The target is Helicase ARIP4like from Caligidae, possibly a single domain of it.

Target sequence: MALLKLNREKEAERDCTLAISLDPTYAKAYIRRAYARSGLKRYSDAITDYEKVLEIEPKNKMAKTEIEKLRLLDRSPSKKPLNPSPPLRKI

Starting minibinder sequence: SNEEENLEFNAEELKLINKLMDEGIDAIEEEAEAATKGLSPKTKKEVEAIIYSEGWDALEEGVYEVILARRRAQ

All structures here are computed, and whether a change strengthens or weakens binding is likewise a prediction that no experiment has checked.

## Mutant 1: F9R

Phe9 lies in a loop of the binder and has no lasting contact with the target. Replacing it with arginine is expected to help.

Arg9 forms salt bridges with the target's Glu11 and Asp15. Its long side chain ends in a positive group broad enough to serve two carboxylates, which a phenyl ring cannot do, and this pairing probably accounts for the gain. The mutant becomes the parent, the design on which further substitutions are made and against which they are judged.

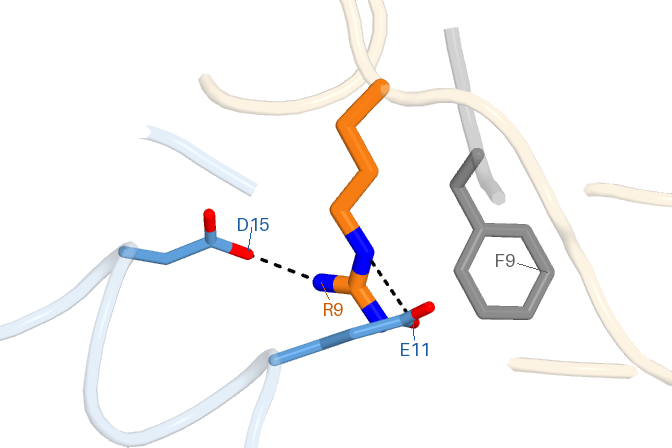
F9R beside the target's Glu11 and Asp15, with the old side chain in gray, the new one in orange and target residues in blue. Each close-up shows one of several predicted models, with close polar atoms joined by dashes; the text follows the consensus of the predictions, so the two can differ.

## Mutant 2: K44E+A49S

Both substitutions fall in the binder's third helix, where Lys44 sits close to the like charge of the target's Lys61 and Ala49 has no regular partner. The pair is expected to help binding.

Glu44 now makes a salt bridge with that lysine, while Ser49 stays out of contact. Turning a repulsion into an attraction is the likeliest explanation, although the serine's share cannot be separated out. Both are carried forward.

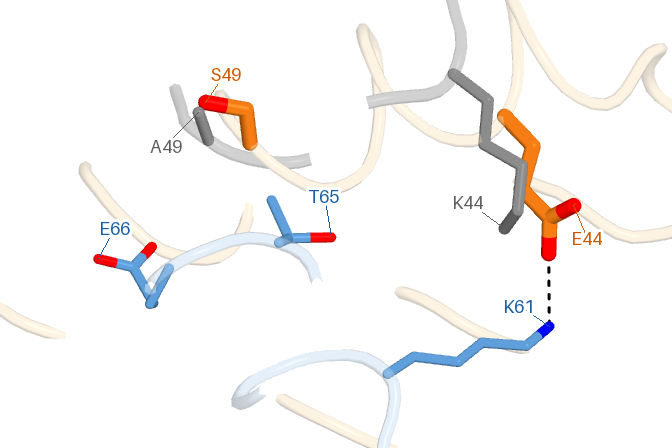
K44E+A49S, shown with the target's Lys61, Thr65 and Glu66.

## Mutant 3: E60R+L68I

Glu60, in the binder's third helix, has mixed surroundings on the target: it pairs with Lys5 and rests against Tyr35, but also lies near the negative Glu9. Binder Leu68, farther along the helix, does not engage the target. Together the substitutions are expected to hurt badly.

The mutant cannot be placed reliably on the target, so there are no new contacts to read. Reversing a charge next to the target's Lys5 is a plausible cause, but the isoleucine could also contribute. The parent stays.

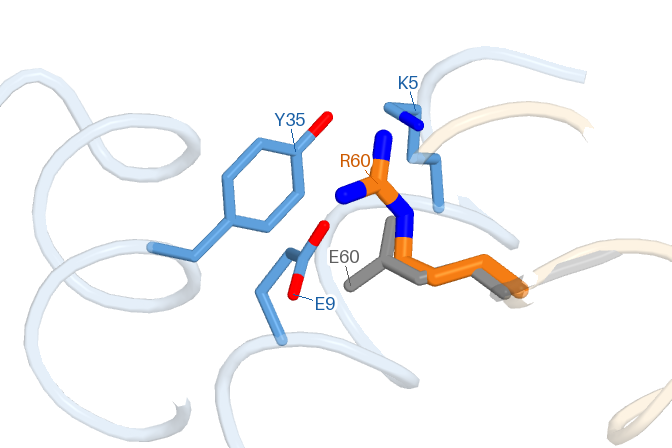
E60R, with the mutant laid onto the parent's pose, near the target's Lys5, Glu9 and Tyr35.

## Mutant 4: D57Y+E60L

Binder Asp57 hydrogen-bonds to the target's Tyr35, and Glu60, one helical turn away, touches the same ring while pairing with the target's Lys5. Exchanging them for tyrosine and leucine is expected to hurt greatly.

No dependable model of the complex emerges. Two carboxylates have given way to uncharged, largely hydrophobic groups, which may suit this polar patch poorly. Which loss matters more is unknown, and neither substitution is kept.

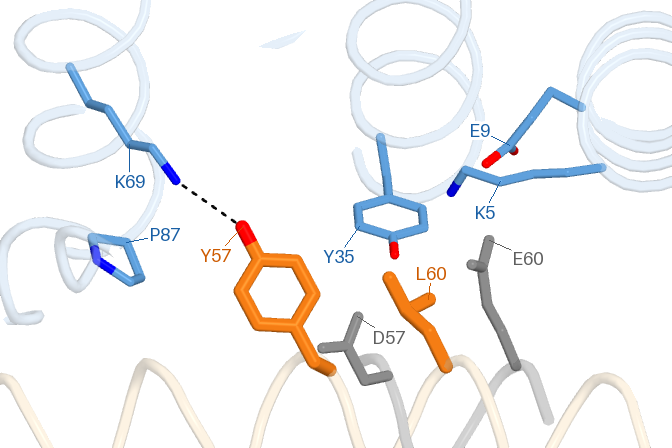
D57Y+E60L among target residues that include Lys5, Glu9 and Tyr35.

## Mutant 5: E60R

Here arginine is the only change, replacing the binder glutamate that lies by the target's Lys5, Glu9 and Tyr35. Once more the substitution is expected to hurt severely.

The binding mode is again uncertain, so E60R suffices for a large predicted loss without L68I. Keeping an acid beside the target's positive charge appears to be worth more than relieving the repulsion from its Glu9. The parent retains Glu60.

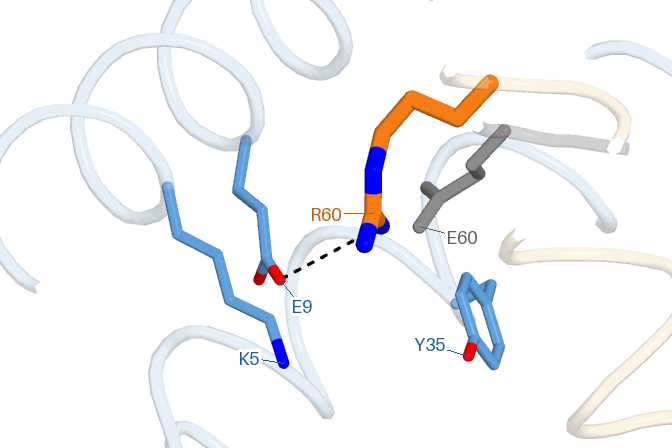
E60R alongside the target's Lys5, Glu9 and Tyr35.

## Mutant 6: L14M+E29D

In the binder's second helix, Leu14 leans on the target's Asp15, and Glu29 just grazes the target's Ile31, Asn60 and Met62. Conservative as they look, the two substitutions are expected to hurt a great deal.

The prediction settles on no trustworthy arrangement, leaving the cause open. Methionine is more flexible than leucine, and aspartate is shorter than glutamate and less favorable in a helix; either difference might matter. Both are dropped.

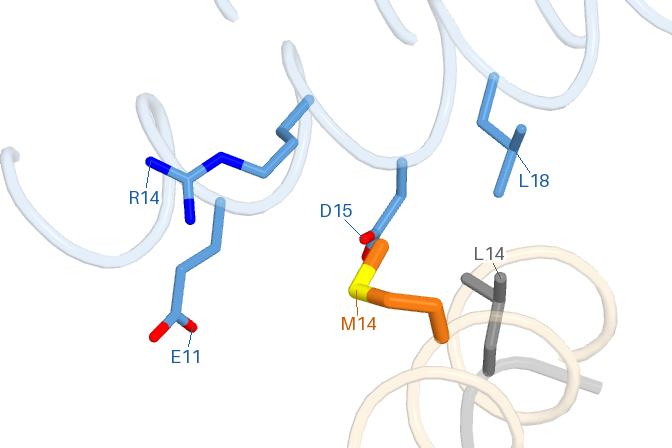
L14M, with the mutant superimposed on the parent's pose, near the target's Glu11, Arg14, Asp15 and Leu18.

## Mutant 7: D22E+E29L

Asp22, in the binder's second helix, hydrogen-bonds to the target's Tyr26 and nestles against both that residue and Lys28. Binder Glu29 only skims the patch around the target's Met62. Lengthening the first and making the second a leucine is expected to hurt substantially.

This complex also lacks a credible model. The extra methylene at position 22 could push the carboxylate past its hydrogen-bond partner, or branched leucine could fit poorly at 29. The mutant does not distinguish these possibilities, and the parent is unchanged.

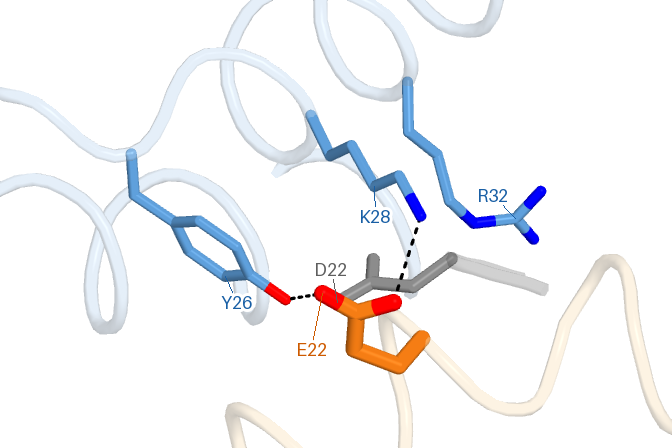
D22E next to the target's Tyr26, Lys28 and Arg32.

## Mutant 8: E5L+N10T

Binder Glu5, in the first helix, touches the target's Leu4 in the starting design but holds no stable contact in the present parent. Neither does Asn10, in the following loop. These substitutions are expected to help.

Leu5 and Thr10 do not engage the target either, so the contacts offer no explanation. An effect on the binder's own conformation is conceivable. The mutant becomes the new parent.

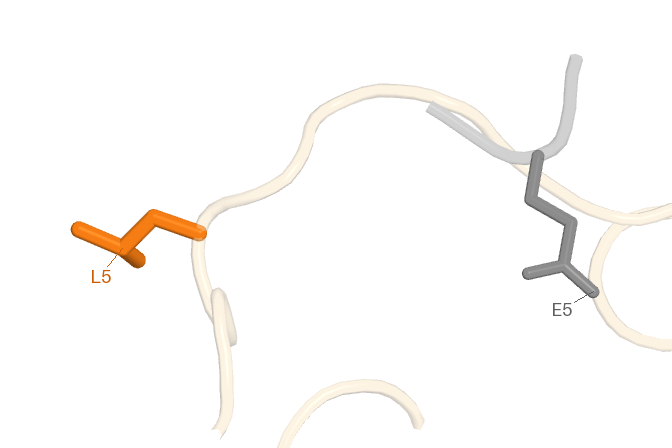
E5L, with the parent laid onto the mutant's pose and no target residue near enough to draw.

## Mutant 9: E29M+Y64E

In the current parent, Glu29 of the second helix lies against the target's Met62, and Tyr64 of the third helix against the target's Arg8. Changing both is expected to help.

Met29 keeps the contact with Met62, now offering a flexible nonpolar side chain to a nonpolar partner. Glu64 makes a salt bridge with Arg8, and binder Glu60 also comes to rest against that arginine. Each substitution seems a better chemical match for its neighbor, though neither can be credited alone. Both pass into the parent.

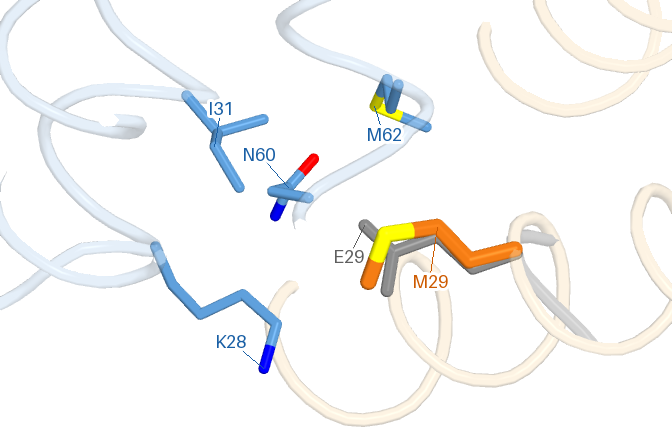
E29M with the target's Lys28, Ile31, Asn60 and Met62.

## Mutant 10: L59A+E60R

Binder Glu60 now lies against the target's Arg8 and Tyr35, while the adjacent Leu59 makes no persistent contact across the interface. Alanine at 59 with arginine at 60 is expected to hurt heavily.

No convincing placement is found. Arg60 would bring positive charge up to the target's Arg8, and trimming the leucine might weaken the binder's internal packing. The parent keeps both original residues.

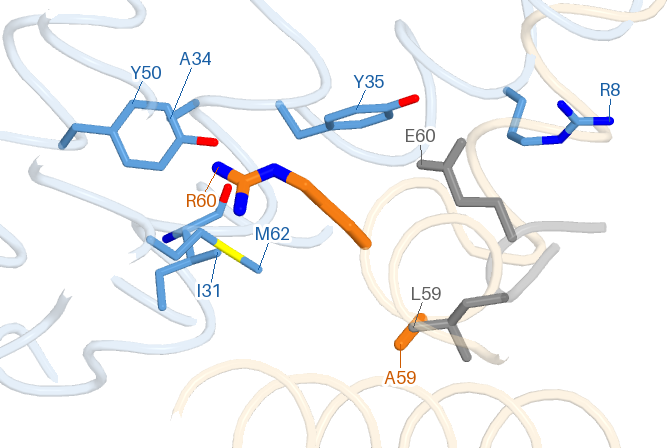
L59A+E60R, overlaid on the parent's pose, with target residues including Arg8, Ile31, Tyr35 and Met62.

## Mutant 11: S53A+E60R

Ser53, in the binder's third helix, has no consistent target partner; binder Glu60 touches the target's Arg8 and Tyr35. This combination is expected to hurt.

Ala53 remains out of contact, and Arg60 forms a salt bridge with the target's Glu9. However, binder Trp56 loses its contact with the target's Met62, and binder Asp57 its hydrogen bond to Tyr35. The new ion pair apparently fails to repay the disturbance along the helix, and the mutant is set aside.

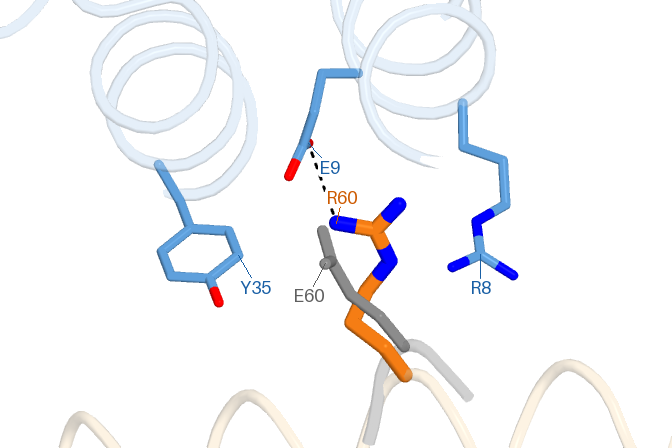
E60R near the target's Arg8, Glu9 and Tyr35.

## Mutant 12: E60R+L68I

The pair from mutant 3 is now made in the current parent, where Glu60 contacts the target's Arg8 and Tyr35 and binder Leu68 has no partner. It is expected to hurt by a wide margin.

Arg60 bridges to the target's Glu9 and stays against Tyr35, while Ile68 makes no firm contact. Elsewhere, binder Leu14 parts from the target's Asp15. These differences do not readily explain so large a loss. Neither substitution is retained.

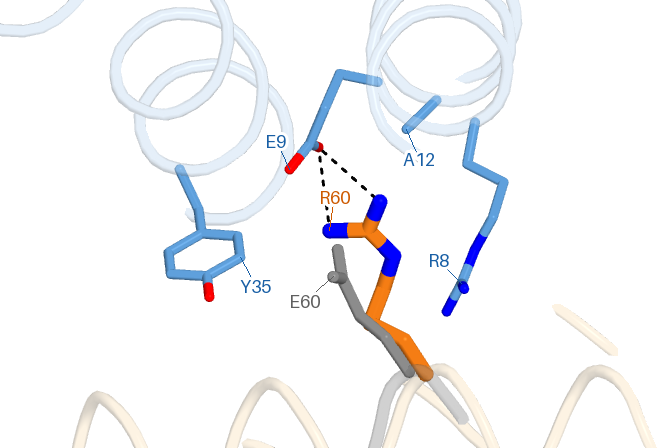
E60R surrounded by the target's Arg8, Glu9, Ala12 and Tyr35.

## Mutant 13: N18Q+E44D

Asn18, in the binder's second helix, hydrogen-bonds to the target's Arg32, and binder Glu44 pairs with the target's Lys61. One side chain gains a methylene and the other loses one. The result is expected to hurt considerably.

Gln18 leaves Arg32 for the target's Tyr26, touching it and making a hydrogen bond that involves the backbone. Asp44 scarcely reaches Lys61. Binder Lys45, Trp56 and Glu60 also lose their packing against the target's Glu68, Met62 and Arg8, respectively. Since the functional groups are unchanged, reach is probably what matters at one or both positions. The parent stands.

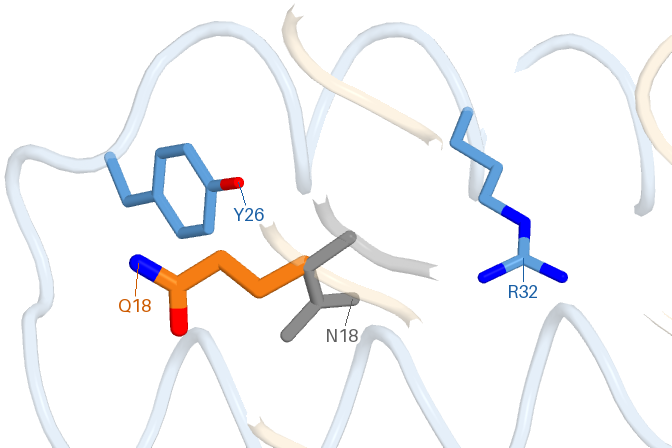
N18Q with the target's Tyr26 and Arg32.

## Mutant 14: I28M+M29P

These neighbors in the binder's second helix both meet the target's Met62, Ile28 only lightly and Met29 more fully. The double substitution is expected to hurt sharply.

The modelled binder finds no well-defined position. Proline lacks the amide hydrogen that a helix needs and may distort this segment, besides removing the methionine contact. Any effect of Met28 is hidden, and both substitutions are discarded.

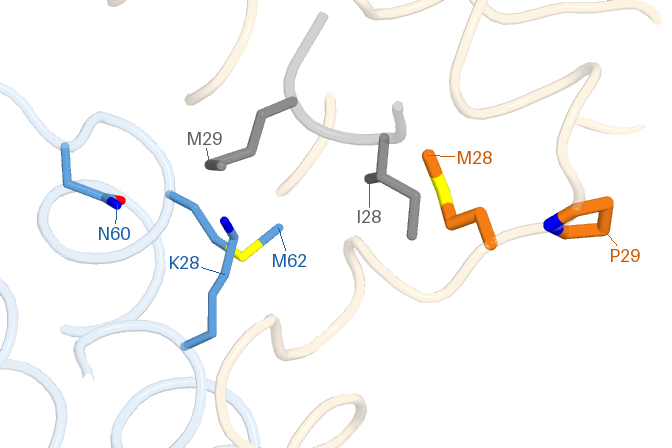
I28M+M29P, placed on the parent's pose, near the target's Lys28, Asn60 and Met62.

## Mutant 15: E60R

Arginine alone replaces binder Glu60, which in this parent rests against the target's Arg8 and Tyr35. The substitution is expected to hurt.

Arg60 keeps the Tyr35 contact and pairs with the target's Glu9, but it also sits close to the like charge of Arg8. With Lys5 nearby as well, this part of the target seems to prefer an acid overall. The loss is milder than in mutants 10 and 12, suggesting that L59A and L68I add costs of their own in combination with Arg60. Glu60 stays.

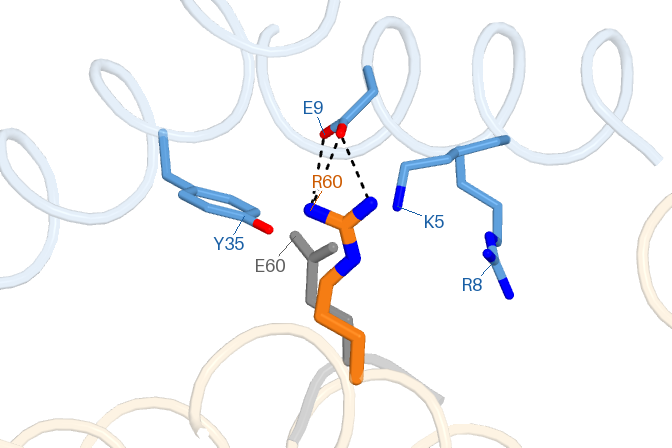
E60R amid the target's Lys5, Arg8, Glu9 and Tyr35.

## Mutant 16: L7Y+I25W

Leu7 is a binder loop residue with no sustained target contact. Ile25, in the second helix, fits among the target's Lys28, Ile31, Arg32 and Met62. Putting aromatic residues at both positions is expected to hurt markedly.

Tyr7 merely brushes the target's Glu11, and Trp25 keeps three of the isoleucine's partners but loses Arg32. Binder Met29 and Lys45 no longer nestle against the target's Met62 and Glu68, and binder Glu48 loses its hydrogen bond to the target's Thr65. The indole may be too bulky and wedge the surfaces apart, though a role for Tyr7 is not excluded. The parent is kept.

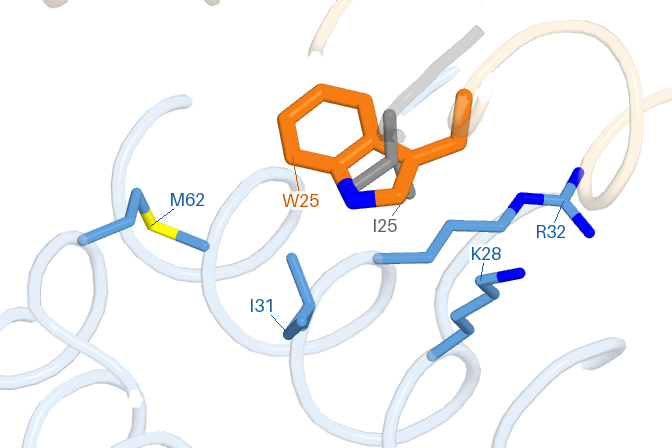
I25W against the target's Lys28, Ile31, Arg32 and Met62.

## Mutant 17: Y52L+E64A

In the binder's third helix, Tyr52 covers the target's Met62 and Thr65, and Glu64 forms the salt bridge with the target's Arg8. Shrinking both is expected to hurt a great deal.

Leu52 makes only glancing contact with the target's Met62 and Glu66, and Ala64 hardly meets Arg8. The binder shifts, breaking the hydrogen bond from its Asn18 to the target's Arg32 and drawing its Ile25 away from Ile31 and Arg32. Losing a broad ring and an ion pair together probably leaves the helix poorly anchored. Neither substitution is adopted.

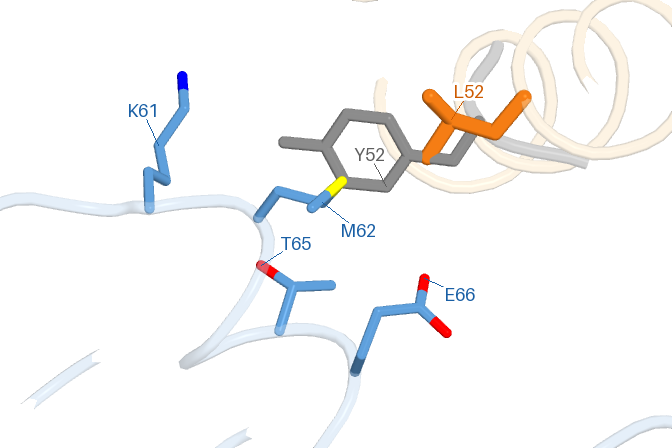
Y52L with the target's Lys61, Met62, Thr65 and Glu66.

## The resulting design

The best design overall is mutant 9, which carries E5L+F9R+N10T+E29M+K44E+A49S+Y64E. It is predicted to bind far better than the starting design, and its interface is modelled with confidence.

Final sequence: SNEELNLERTAEELKLINKLMDEGIDAIMEEAEAATKGLSPKTEKEVESIIYSEGWDALEEGVEEVILARRRAQ

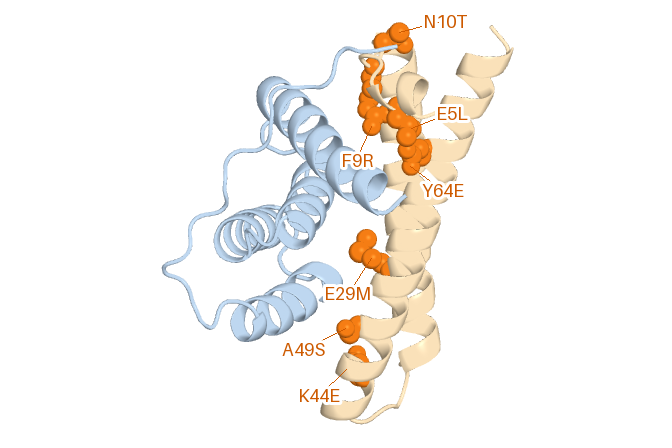
The whole final complex, with the target in pale blue, the binder in pale orange and the side chains that differ from the start as orange spheres.

## What the target wants

The predictions favor a well-fitted nonpolar center. Binder Ile25 and Trp56 both contact the target's Ile31, Arg32 and Met62, with Met21, Met29 and Tyr52 extending the packing. The best design has a medium aliphatic side chain at 25, methionine at 29 and aromatic rings at 52 and 56, although Met21 and Trp56 are never varied.

Around this center, they favor complementary charges. Binder Arg9 serves the target's Glu11 and Asp15, and binder Lys45 its Glu68. Acids face the target's basic residues: Asp26 at Lys28, Glu44 and Glu48 at Lys61, Asp57 at Lys5, and Glu60 and Glu64 at Arg8. Short polar side chains at binder positions 18, 22 and 57 supply hydrogen bonds to the target's Arg32, Tyr26 and Tyr35, respectively.

The clearest thing to avoid is arginine at binder position 60, which is expected to hurt even when it gains a salt bridge. On the weaker evidence of double mutants, the predictions also disfavor proline at 29, extra bulk at 25, smaller residues at 52 and 64, loss of the acid at 57, and changes in side-chain length at 18, 22 and 44.